Interviewer: One glutamate, in a loop of the target, is shared by all three CDRs of this nanobody. The target is a DWNN domain-containing protein from the fish Gouania willdenowi, and the sequence may cover just one domain of it.

Target sequence: MAHIHYKFSSKLSYATVVFDSPHITLSDLKNQIMGREKLRAADCDLQITSAQTKEEYTDDNDLIPKGSSVIVRRIPIIGGRSKSSKTHKV

Starting nanobody: QVQLVESGGGLVQPGGSLRLSCVASGFTVSSFTMNWFRQAPGKEREFVAGVLSIGGTIYYADSVKGRFTVSRDDAKNTVYLQMNSLKPEDTGVYYCKRLKRPGYPALWGQGTQVTVSS

Interviewer: What surrounds that glutamate, and what do the answers rest on?

Designer: It is the target's E55, in an acidic loop region with E56, D59 and D62. Beside it lies a greasier strand patch, L63 and P65. The binder's T33 (CDR1), S53 (CDR2), and L99 and R101 (CDR3) all meet E55. Numbers simply count along each chain. The structures are computed, and each effect I report comes from a structure prediction model's interface score; nothing here is measured.

Interviewer: Start with L99M. Is predicted binding to the target preserved in this variant?

Designer: No, it is predicted to drop sharply, so the starting design stays the running best. L99 sits in CDR3 and packs against the target's E55 and Y57. With methionine, the model settles on no reliable pose, so there are no new contacts to read. Both side chains are nonpolar and similar in size, and the old contacts don't explain so large a loss.

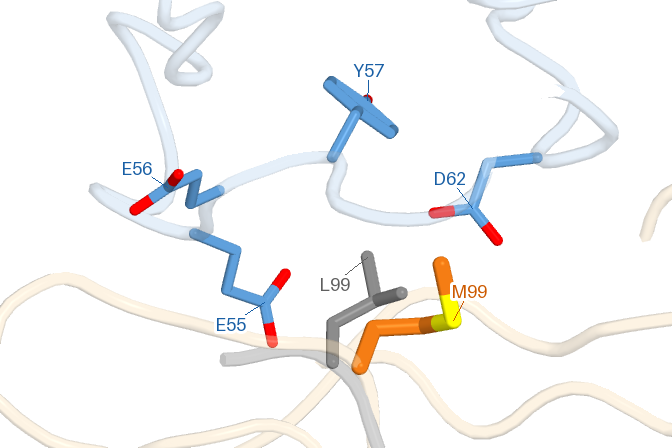
Close-up of L99M laid onto the earlier design's pose, with the old side chain in gray, the new one in orange and target residues E55, E56, Y57 and D62 in blue. Each close-up shows one of several predicted models, with close polar atoms joined by dashes; the description keeps to bonds found in a majority of the models.

Interviewer: Next is K100S, also in CDR3. Does the variant lose or gain predicted affinity relative to the running best?

Designer: It loses predicted affinity, and the starting design is kept. K100 forms a salt bridge with the target's E56, packs against E56 and T58, and pairs backbone to backbone with E56. The serine variant has no dependable modelled pose. A likely reason is charge: serine is short and neutral, so it cannot replace the salt bridge.

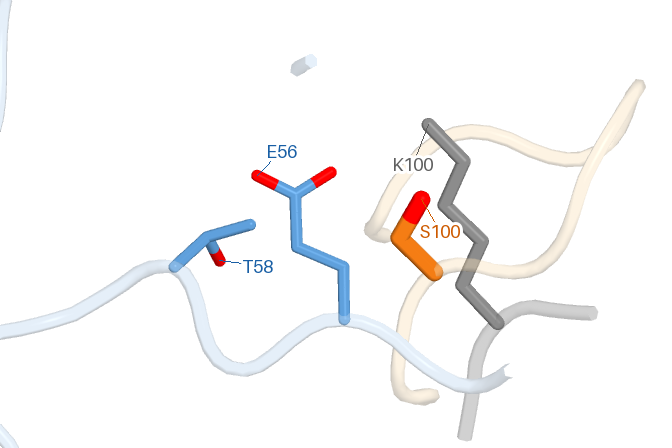
Close-up of K100S with target residues E56 and T58.

Interviewer: Back at position 99, does L99I leave the target bound more firmly, by prediction, than the running best does?

Designer: Much less firmly, according to the model, and the starting design carries on. Leucine's contacts with the target's E55 and Y57 can't be traced into the variant, because its placement is not trustworthy. Isoleucine is equally greasy but branches closer to the backbone, so shape may matter here as well as polarity.

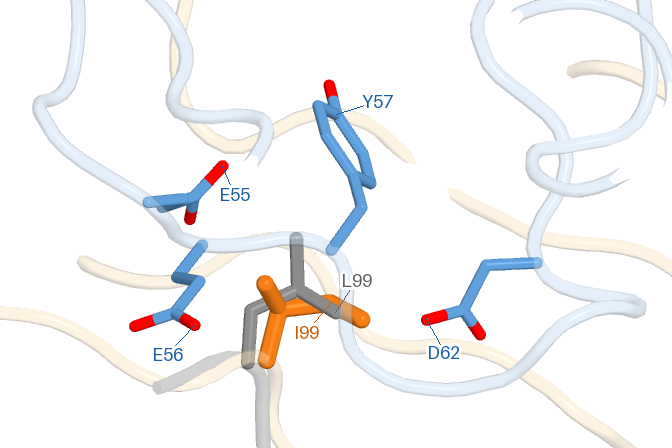
Close-up of L99I with target residues E55, E56, Y57 and D62.

Interviewer: Moving to CDR2, does I54F reduce how well the binder is predicted to hold the target?

Designer: Yes, the predicted hold weakens, and the running best is unchanged. I54 rests against the target's Q52 and T53, at the edge of the loop. Phenylalanine gives no pose the model trusts. It is a bulkier, aromatic side chain, and may simply not fit where isoleucine does.

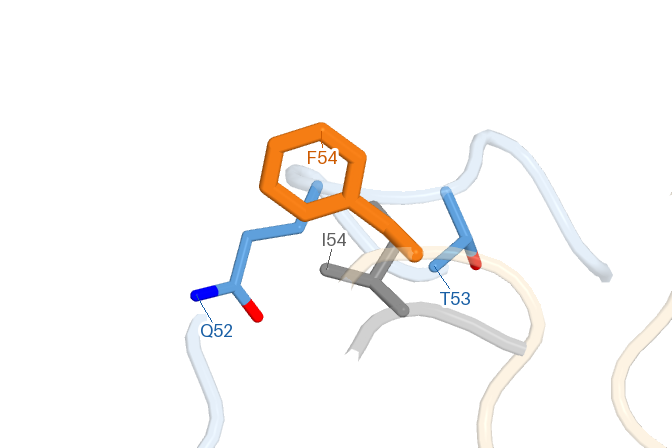
Close-up of I54F with target residues Q52 and T53.

Interviewer: Should I expect T33I, in CDR1, to leave predicted binding intact, or change it?

Designer: Change it, much for the worse, so the starting design remains in place. T33 bonds to the target's E55 twice, through its backbone and through its side chain. With isoleucine the model finds no convincing arrangement. Isoleucine's side chain cannot hydrogen-bond, which probably leaves the charged glutamate poorly matched.

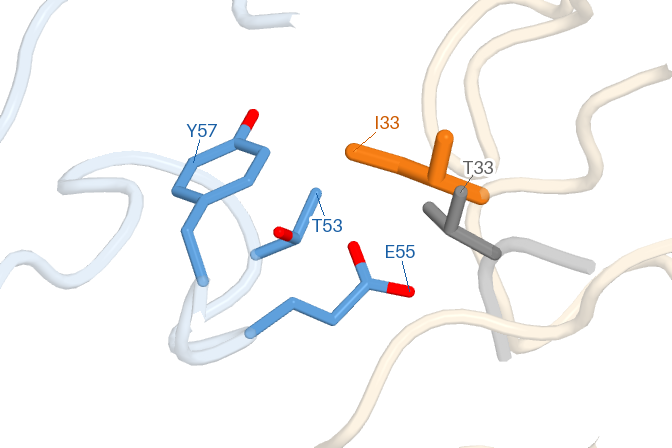
Close-up of T33I with target residues T53, E55 and Y57.

Interviewer: Two substitutions come together now, Y59S in CDR2 and R101E in CDR3. Is predicted binding preserved in the Y59S, R101E variant?

Designer: No, it is greatly reduced in the prediction, and neither substitution is kept. Y59 covers the target's L63 and P65, while R101 lies against E55. The variant's pose is unreliable, so its contacts are unknown. Serine offers little greasy surface, and a glutamate near E55 would set like charges against each other. Either could contribute; this pair can't separate them.

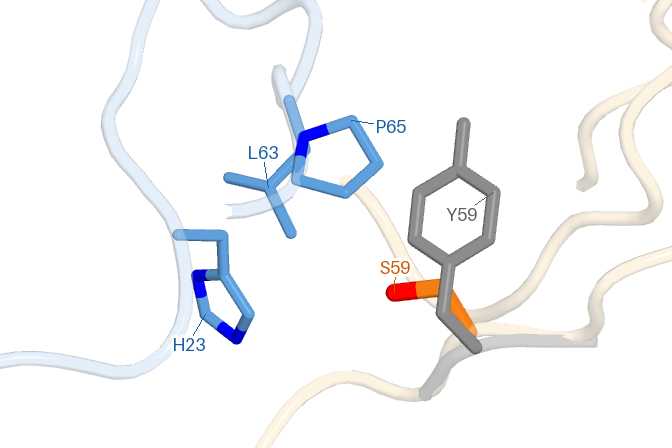
Close-up of Y59S laid onto the earlier design's pose, with target residues H23, L63 and P65.

Interviewer: Position 99 again, this time with a charge: L99R. Does it lose or gain predicted affinity relative to the running best?

Designer: Neither, to any clear extent, so the starting design stays. Here the pose is readable. R99 packs against the target's E55, E56 and Y57 and forms salt bridges with E55 and D62. In exchange, the binder's K97 gives up its own salt bridge with D62. The new charge may partly compete with the lysine already there, leaving little net change.

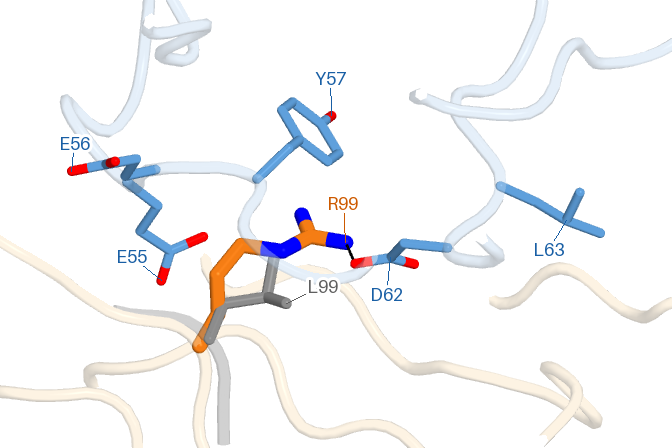
Close-up of L99R with target residues E55, E56, Y57, D62 and L63.

Interviewer: Does Y59L, in CDR2, leave the target bound more firmly in the prediction?

Designer: Yes, more firmly, and Y59L becomes the running best. Leucine packs on the same target residues as tyrosine did, L63 and P65. The contact list therefore doesn't show where the gain arises. One plausible reading is that a purely aliphatic side chain suits this nonpolar patch better than one carrying a hydroxyl.

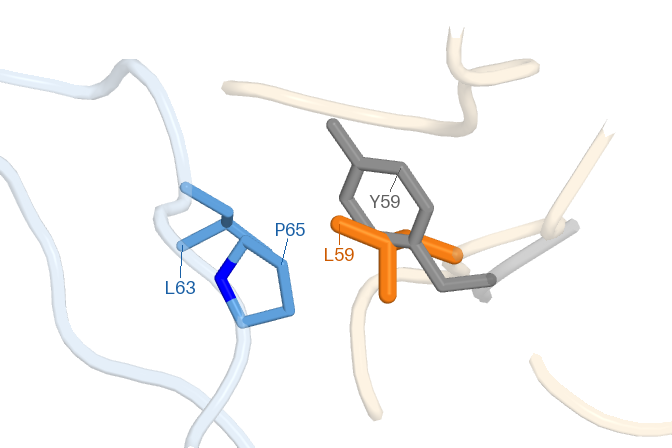
Close-up of Y59L with target residues L63 and P65.

Interviewer: On that new background, does R101Y reduce how well the binder is predicted to hold the target?

Designer: No, the predicted hold is about the same, so Y59L alone remains the running best. R101, in CDR3, packs on the target's E55 and its side chain hydrogen-bonds to the backbone of T53. Tyrosine drops that bond but packs on both K54 and E55. The added packing perhaps offsets the lost bond and charge.

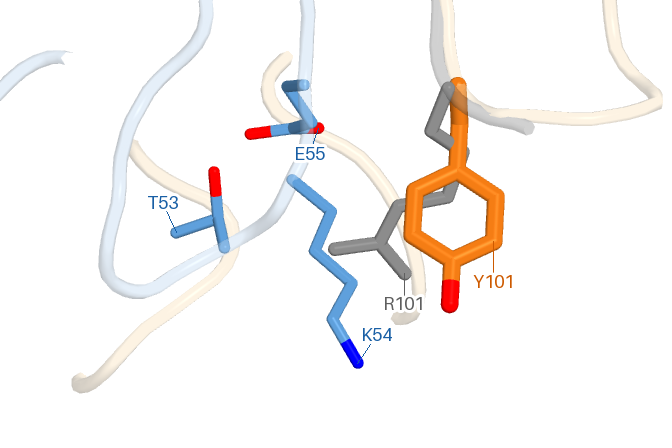
Close-up of R101Y with target residues T53, K54 and E55.

Interviewer: Should I expect T33Q, in CDR1, to leave predicted binding intact, or change it?

Designer: Change it, for the worse, and the running best stands. Glutamine keeps the backbone bond to the target's E55 but not the side-chain one. The binder's neighboring S53 loses its bond to E55 too. Glutamine is polar, like threonine, but longer, so size may be what disturbs this shared spot.

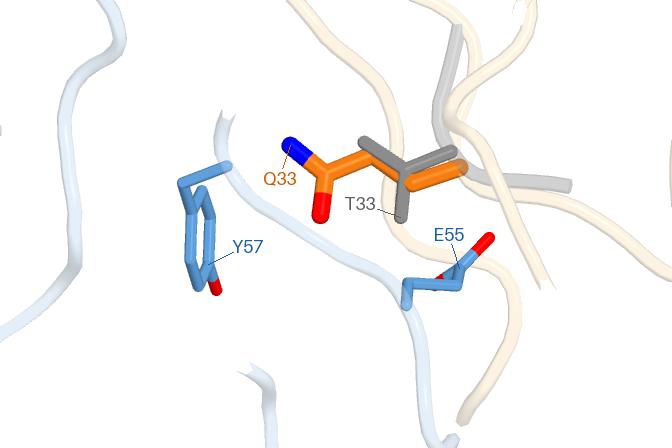
Close-up of T33Q with target residues E55 and Y57.

Interviewer: With arginine at 99 already described, what about L99K? Is predicted binding preserved in that variant?

Designer: No, it falls steeply in the prediction, and leucine stays. K99 still packs on the target's E55 and Y57, and even adds a salt bridge with D62. The one listed loss is packing between the binder's framework residue F37 and the target's N61. That seems too little to account for the size of the drop, so the contacts leave it unexplained.

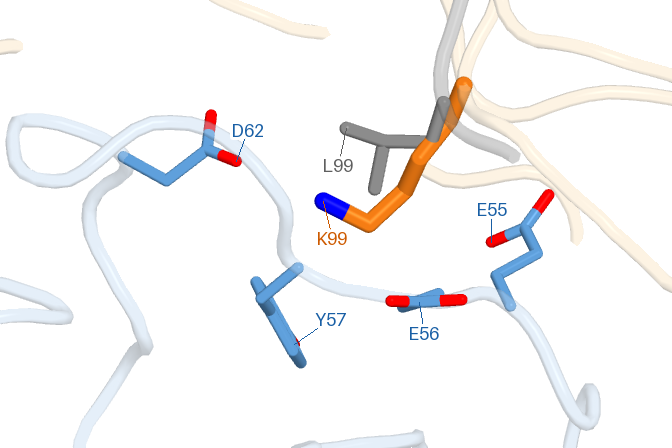
Close-up of L99K with target residues E55, E56, Y57 and D62.

Interviewer: Does K97Q, at the neighboring CDR3 lysine, lose or gain predicted affinity?

Designer: It loses a great deal of predicted affinity, and the running best is untouched. K97 hydrogen-bonds to the target's T58 and forms a salt bridge with D62. The glutamine variant has no pose worth interpreting. Glutamine can still hydrogen-bond but carries no charge, so the missing salt bridge is the likeliest problem.

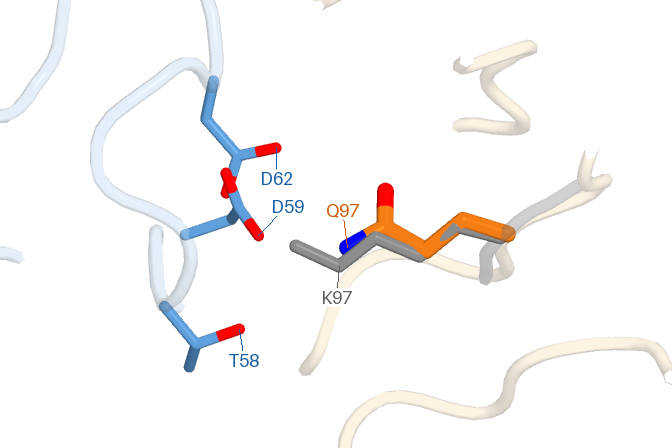
Close-up of K97Q laid onto the earlier design's pose, with target residues T58, D59 and D62.

Interviewer: L99M returns, now with leucine at 59. Does it leave the target more firmly bound, by prediction, than the running best does?

Designer: Yes, more firmly, and Y59L with L99M is the new running best. M99 packs on the target's E55 and Y57, just as leucine did. Elsewhere, the binder's E44 gains a hydrogen bond to N61, and W108 comes to pack on D59. The same substitution looked very poor on the starting design. The backgrounds differ only at 59, but the contacts don't say why that matters, and the disagreement is a reason for caution about any single prediction.

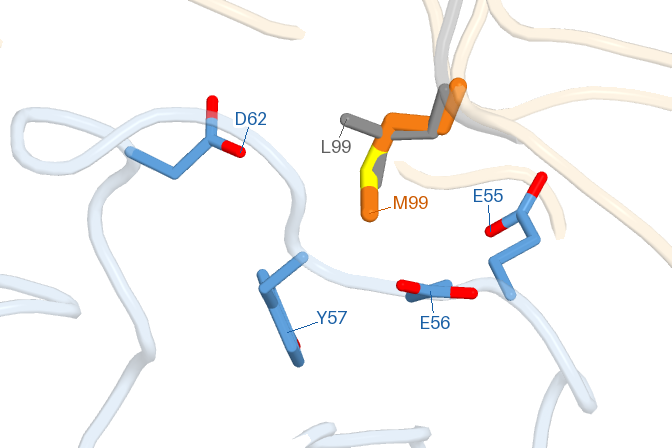
Close-up of L99M with target residues E55, E56, Y57 and D62.

Interviewer: Another pair: I54Q in CDR2 and M99N in CDR3. Does the I54Q, M99N variant reduce how well the binder is predicted to hold the target?

Designer: Yes, the predicted hold is reduced, and both are dropped. Q54 keeps no steady contact with the target, where isoleucine packed on Q52 and T53. N99 hydrogen-bonds to E55 and packs on it, but no longer reaches Y57. The binder's K97 also loses a salt bridge with D59. Swapping two nonpolar side chains for polar ones probably costs packing, though the share of each is unknown.

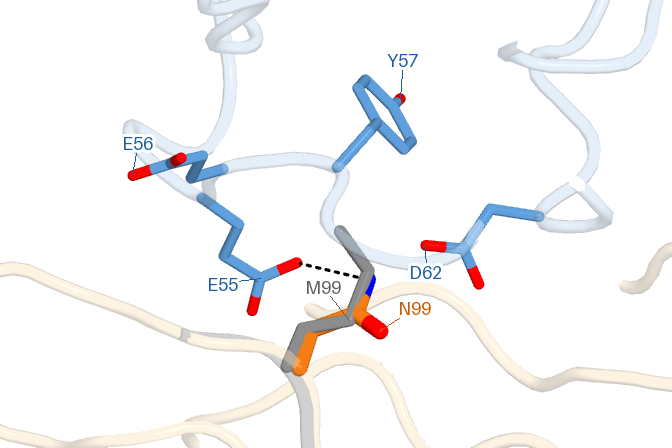
Close-up of M99N with target residues E55, E56, Y57 and D62.

Interviewer: Should I expect S53G, in CDR2, to leave predicted binding intact, or change it?

Designer: Change it, for the worse, so serine is retained. S53 hydrogen-bonds to the target's E55, and G53 has no lasting contact with the target. Glycine has no side chain to offer the glutamate, which is the simplest explanation.

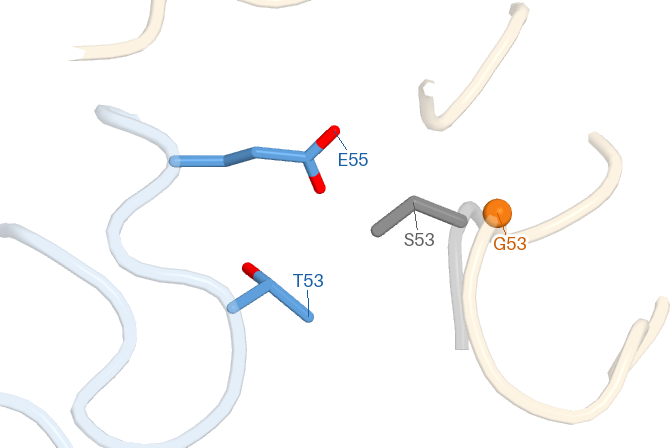
Close-up of S53G with target residues T53 and E55.

Interviewer: And S53M at the same position? Is predicted binding preserved there?

Designer: Yes, essentially preserved, but with no clear gain, so the running best still has serine. Methionine gives up the hydrogen bond to the target's E55 and packs on T53 and E55 instead. Packing by a larger side chain may make up for the lost bond.

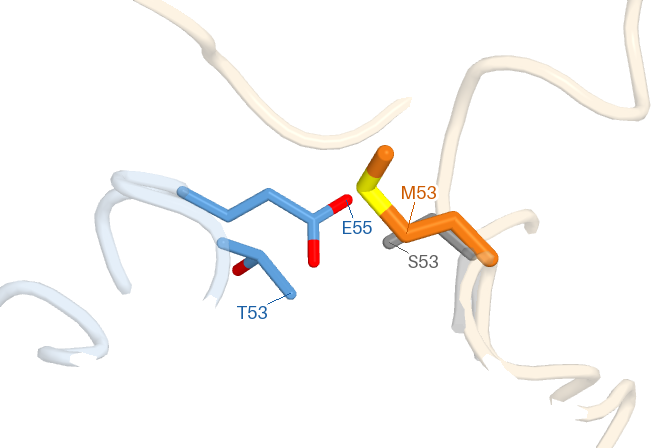
Close-up of S53M with target residues T53 and E55.

Interviewer: Returning to CDR1, does T33L lose or gain predicted affinity relative to the running best?

Designer: It loses predicted affinity, and by a wide margin, so threonine stays. T33's paired bonds to the target's E55 can't be followed into the variant, since the model commits to no clear pose. Leucine's side chain cannot hydrogen-bond, a poor match for a charged partner.

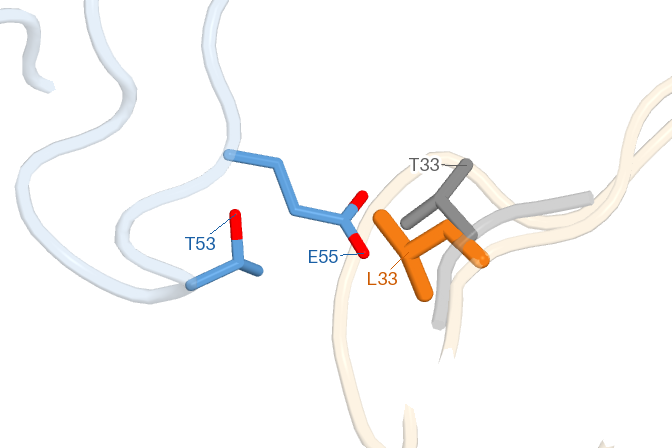
Close-up of T33L with target residues T53 and E55.

Interviewer: R101K and A106V come together, both in CDR3. Does the R101K, A106V variant leave the target more firmly bound in the prediction?

Designer: Yes, more firmly, and both substitutions join the running best. K101 packs on the target's E55 as arginine did, keeping a positive charge beside an acid. At 106, alanine and valine alike make only marginal contact with T58. The contacts don't reveal the source of the gain, and it can't be assigned to either substitution.

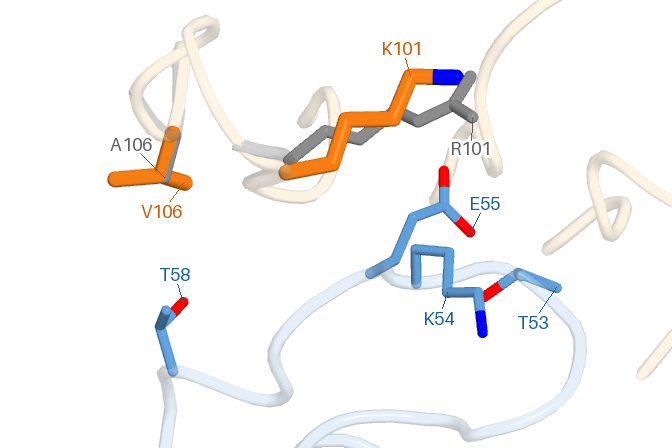
Close-up of R101K and A106V with target residues T53, K54, E55 and T58.

Interviewer: On this newest background, does T33L reduce how well the binder is predicted to hold the target?

Designer: Yes, the predicted hold is greatly reduced, and threonine remains. This time the pose can be read. L33 keeps its backbone bond to the target's E55 and packs on it, but the side-chain bond is gone. The binder's S53 loses its bond to E55, K97 its bond to T58, and F37 its packing on N61. L52 gains packing on P65. Losing polar contact around E55 likely outweighs that greasy gain.

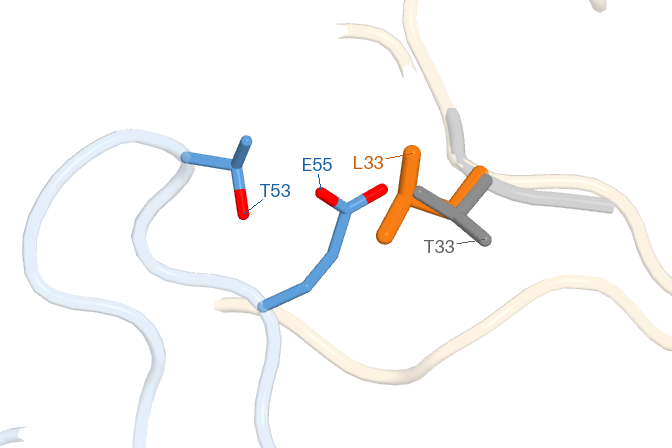
Close-up of T33L with target residues T53 and E55.

Interviewer: Which design stands as the overall best?

Designer: The one carrying Y59L, L99M, R101K and A106V, predicted to bind far better than the starting design. Whether it really binds is unknown.

Final design: QVQLVESGGGLVQPGGSLRLSCVASGFTVSSFTMNWFRQAPGKEREFVAGVLSIGGTILYADSVKGRFTVSRDDAKNTVYLQMNSLKPEDTGVYYCKRMKKPGYPVLWGQGTQVTVSS

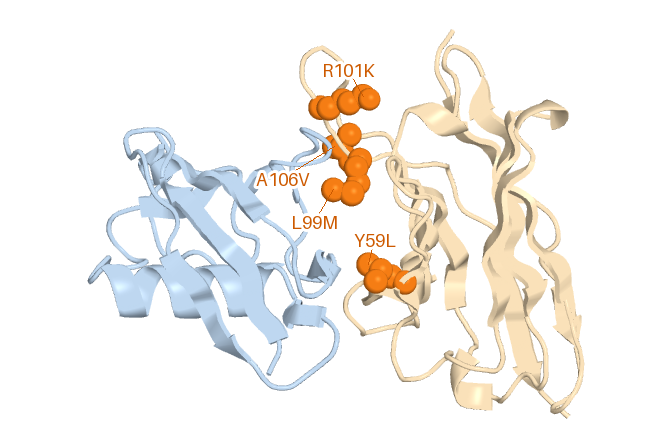
The whole final complex, with the target in pale blue, the binder in pale orange and the side chains that differ from the start as orange spheres.

Interviewer: So what does this target want from a binder?

Designer: The predictions favor matching its acidic loop with small polar groups and well-placed positive charge, and covering L63 and P65 with a greasy side chain.

Around the target's E55, they favor threonine at binder position 33; isoleucine, leucine and glutamine all look worse. At 53, serine and methionine are about level, while glycine is poorer, so some side chain seems useful there.

Lysines at 97 and 100 face the target's D59, D62 and E56. The neutral replacements tried, glutamine at 97 and serine at 100, are both predicted to hurt.

At 59, leucine is favored over tyrosine against L63 and P65. Serine also looks bad there, but it was tested only alongside R101E. At 54, isoleucine is preferred to phenylalanine; glutamine was tested only alongside M99N.

Position 99 needs the most care. Methionine is favored once leucine is at 59, but not before. Isoleucine and lysine look very poor, and arginine merely breaks even on the starting design, so extra positive charge is no sure gain.

At 101, arginine and tyrosine are about equal, and lysine does well together with A106V. Glutamate is best avoided beside E55, though that advice rests on charge and one paired variant.

Framework residues F37, E44, R45, F47 and W108 also touch the target in the final model. None was varied, so their importance remains untested.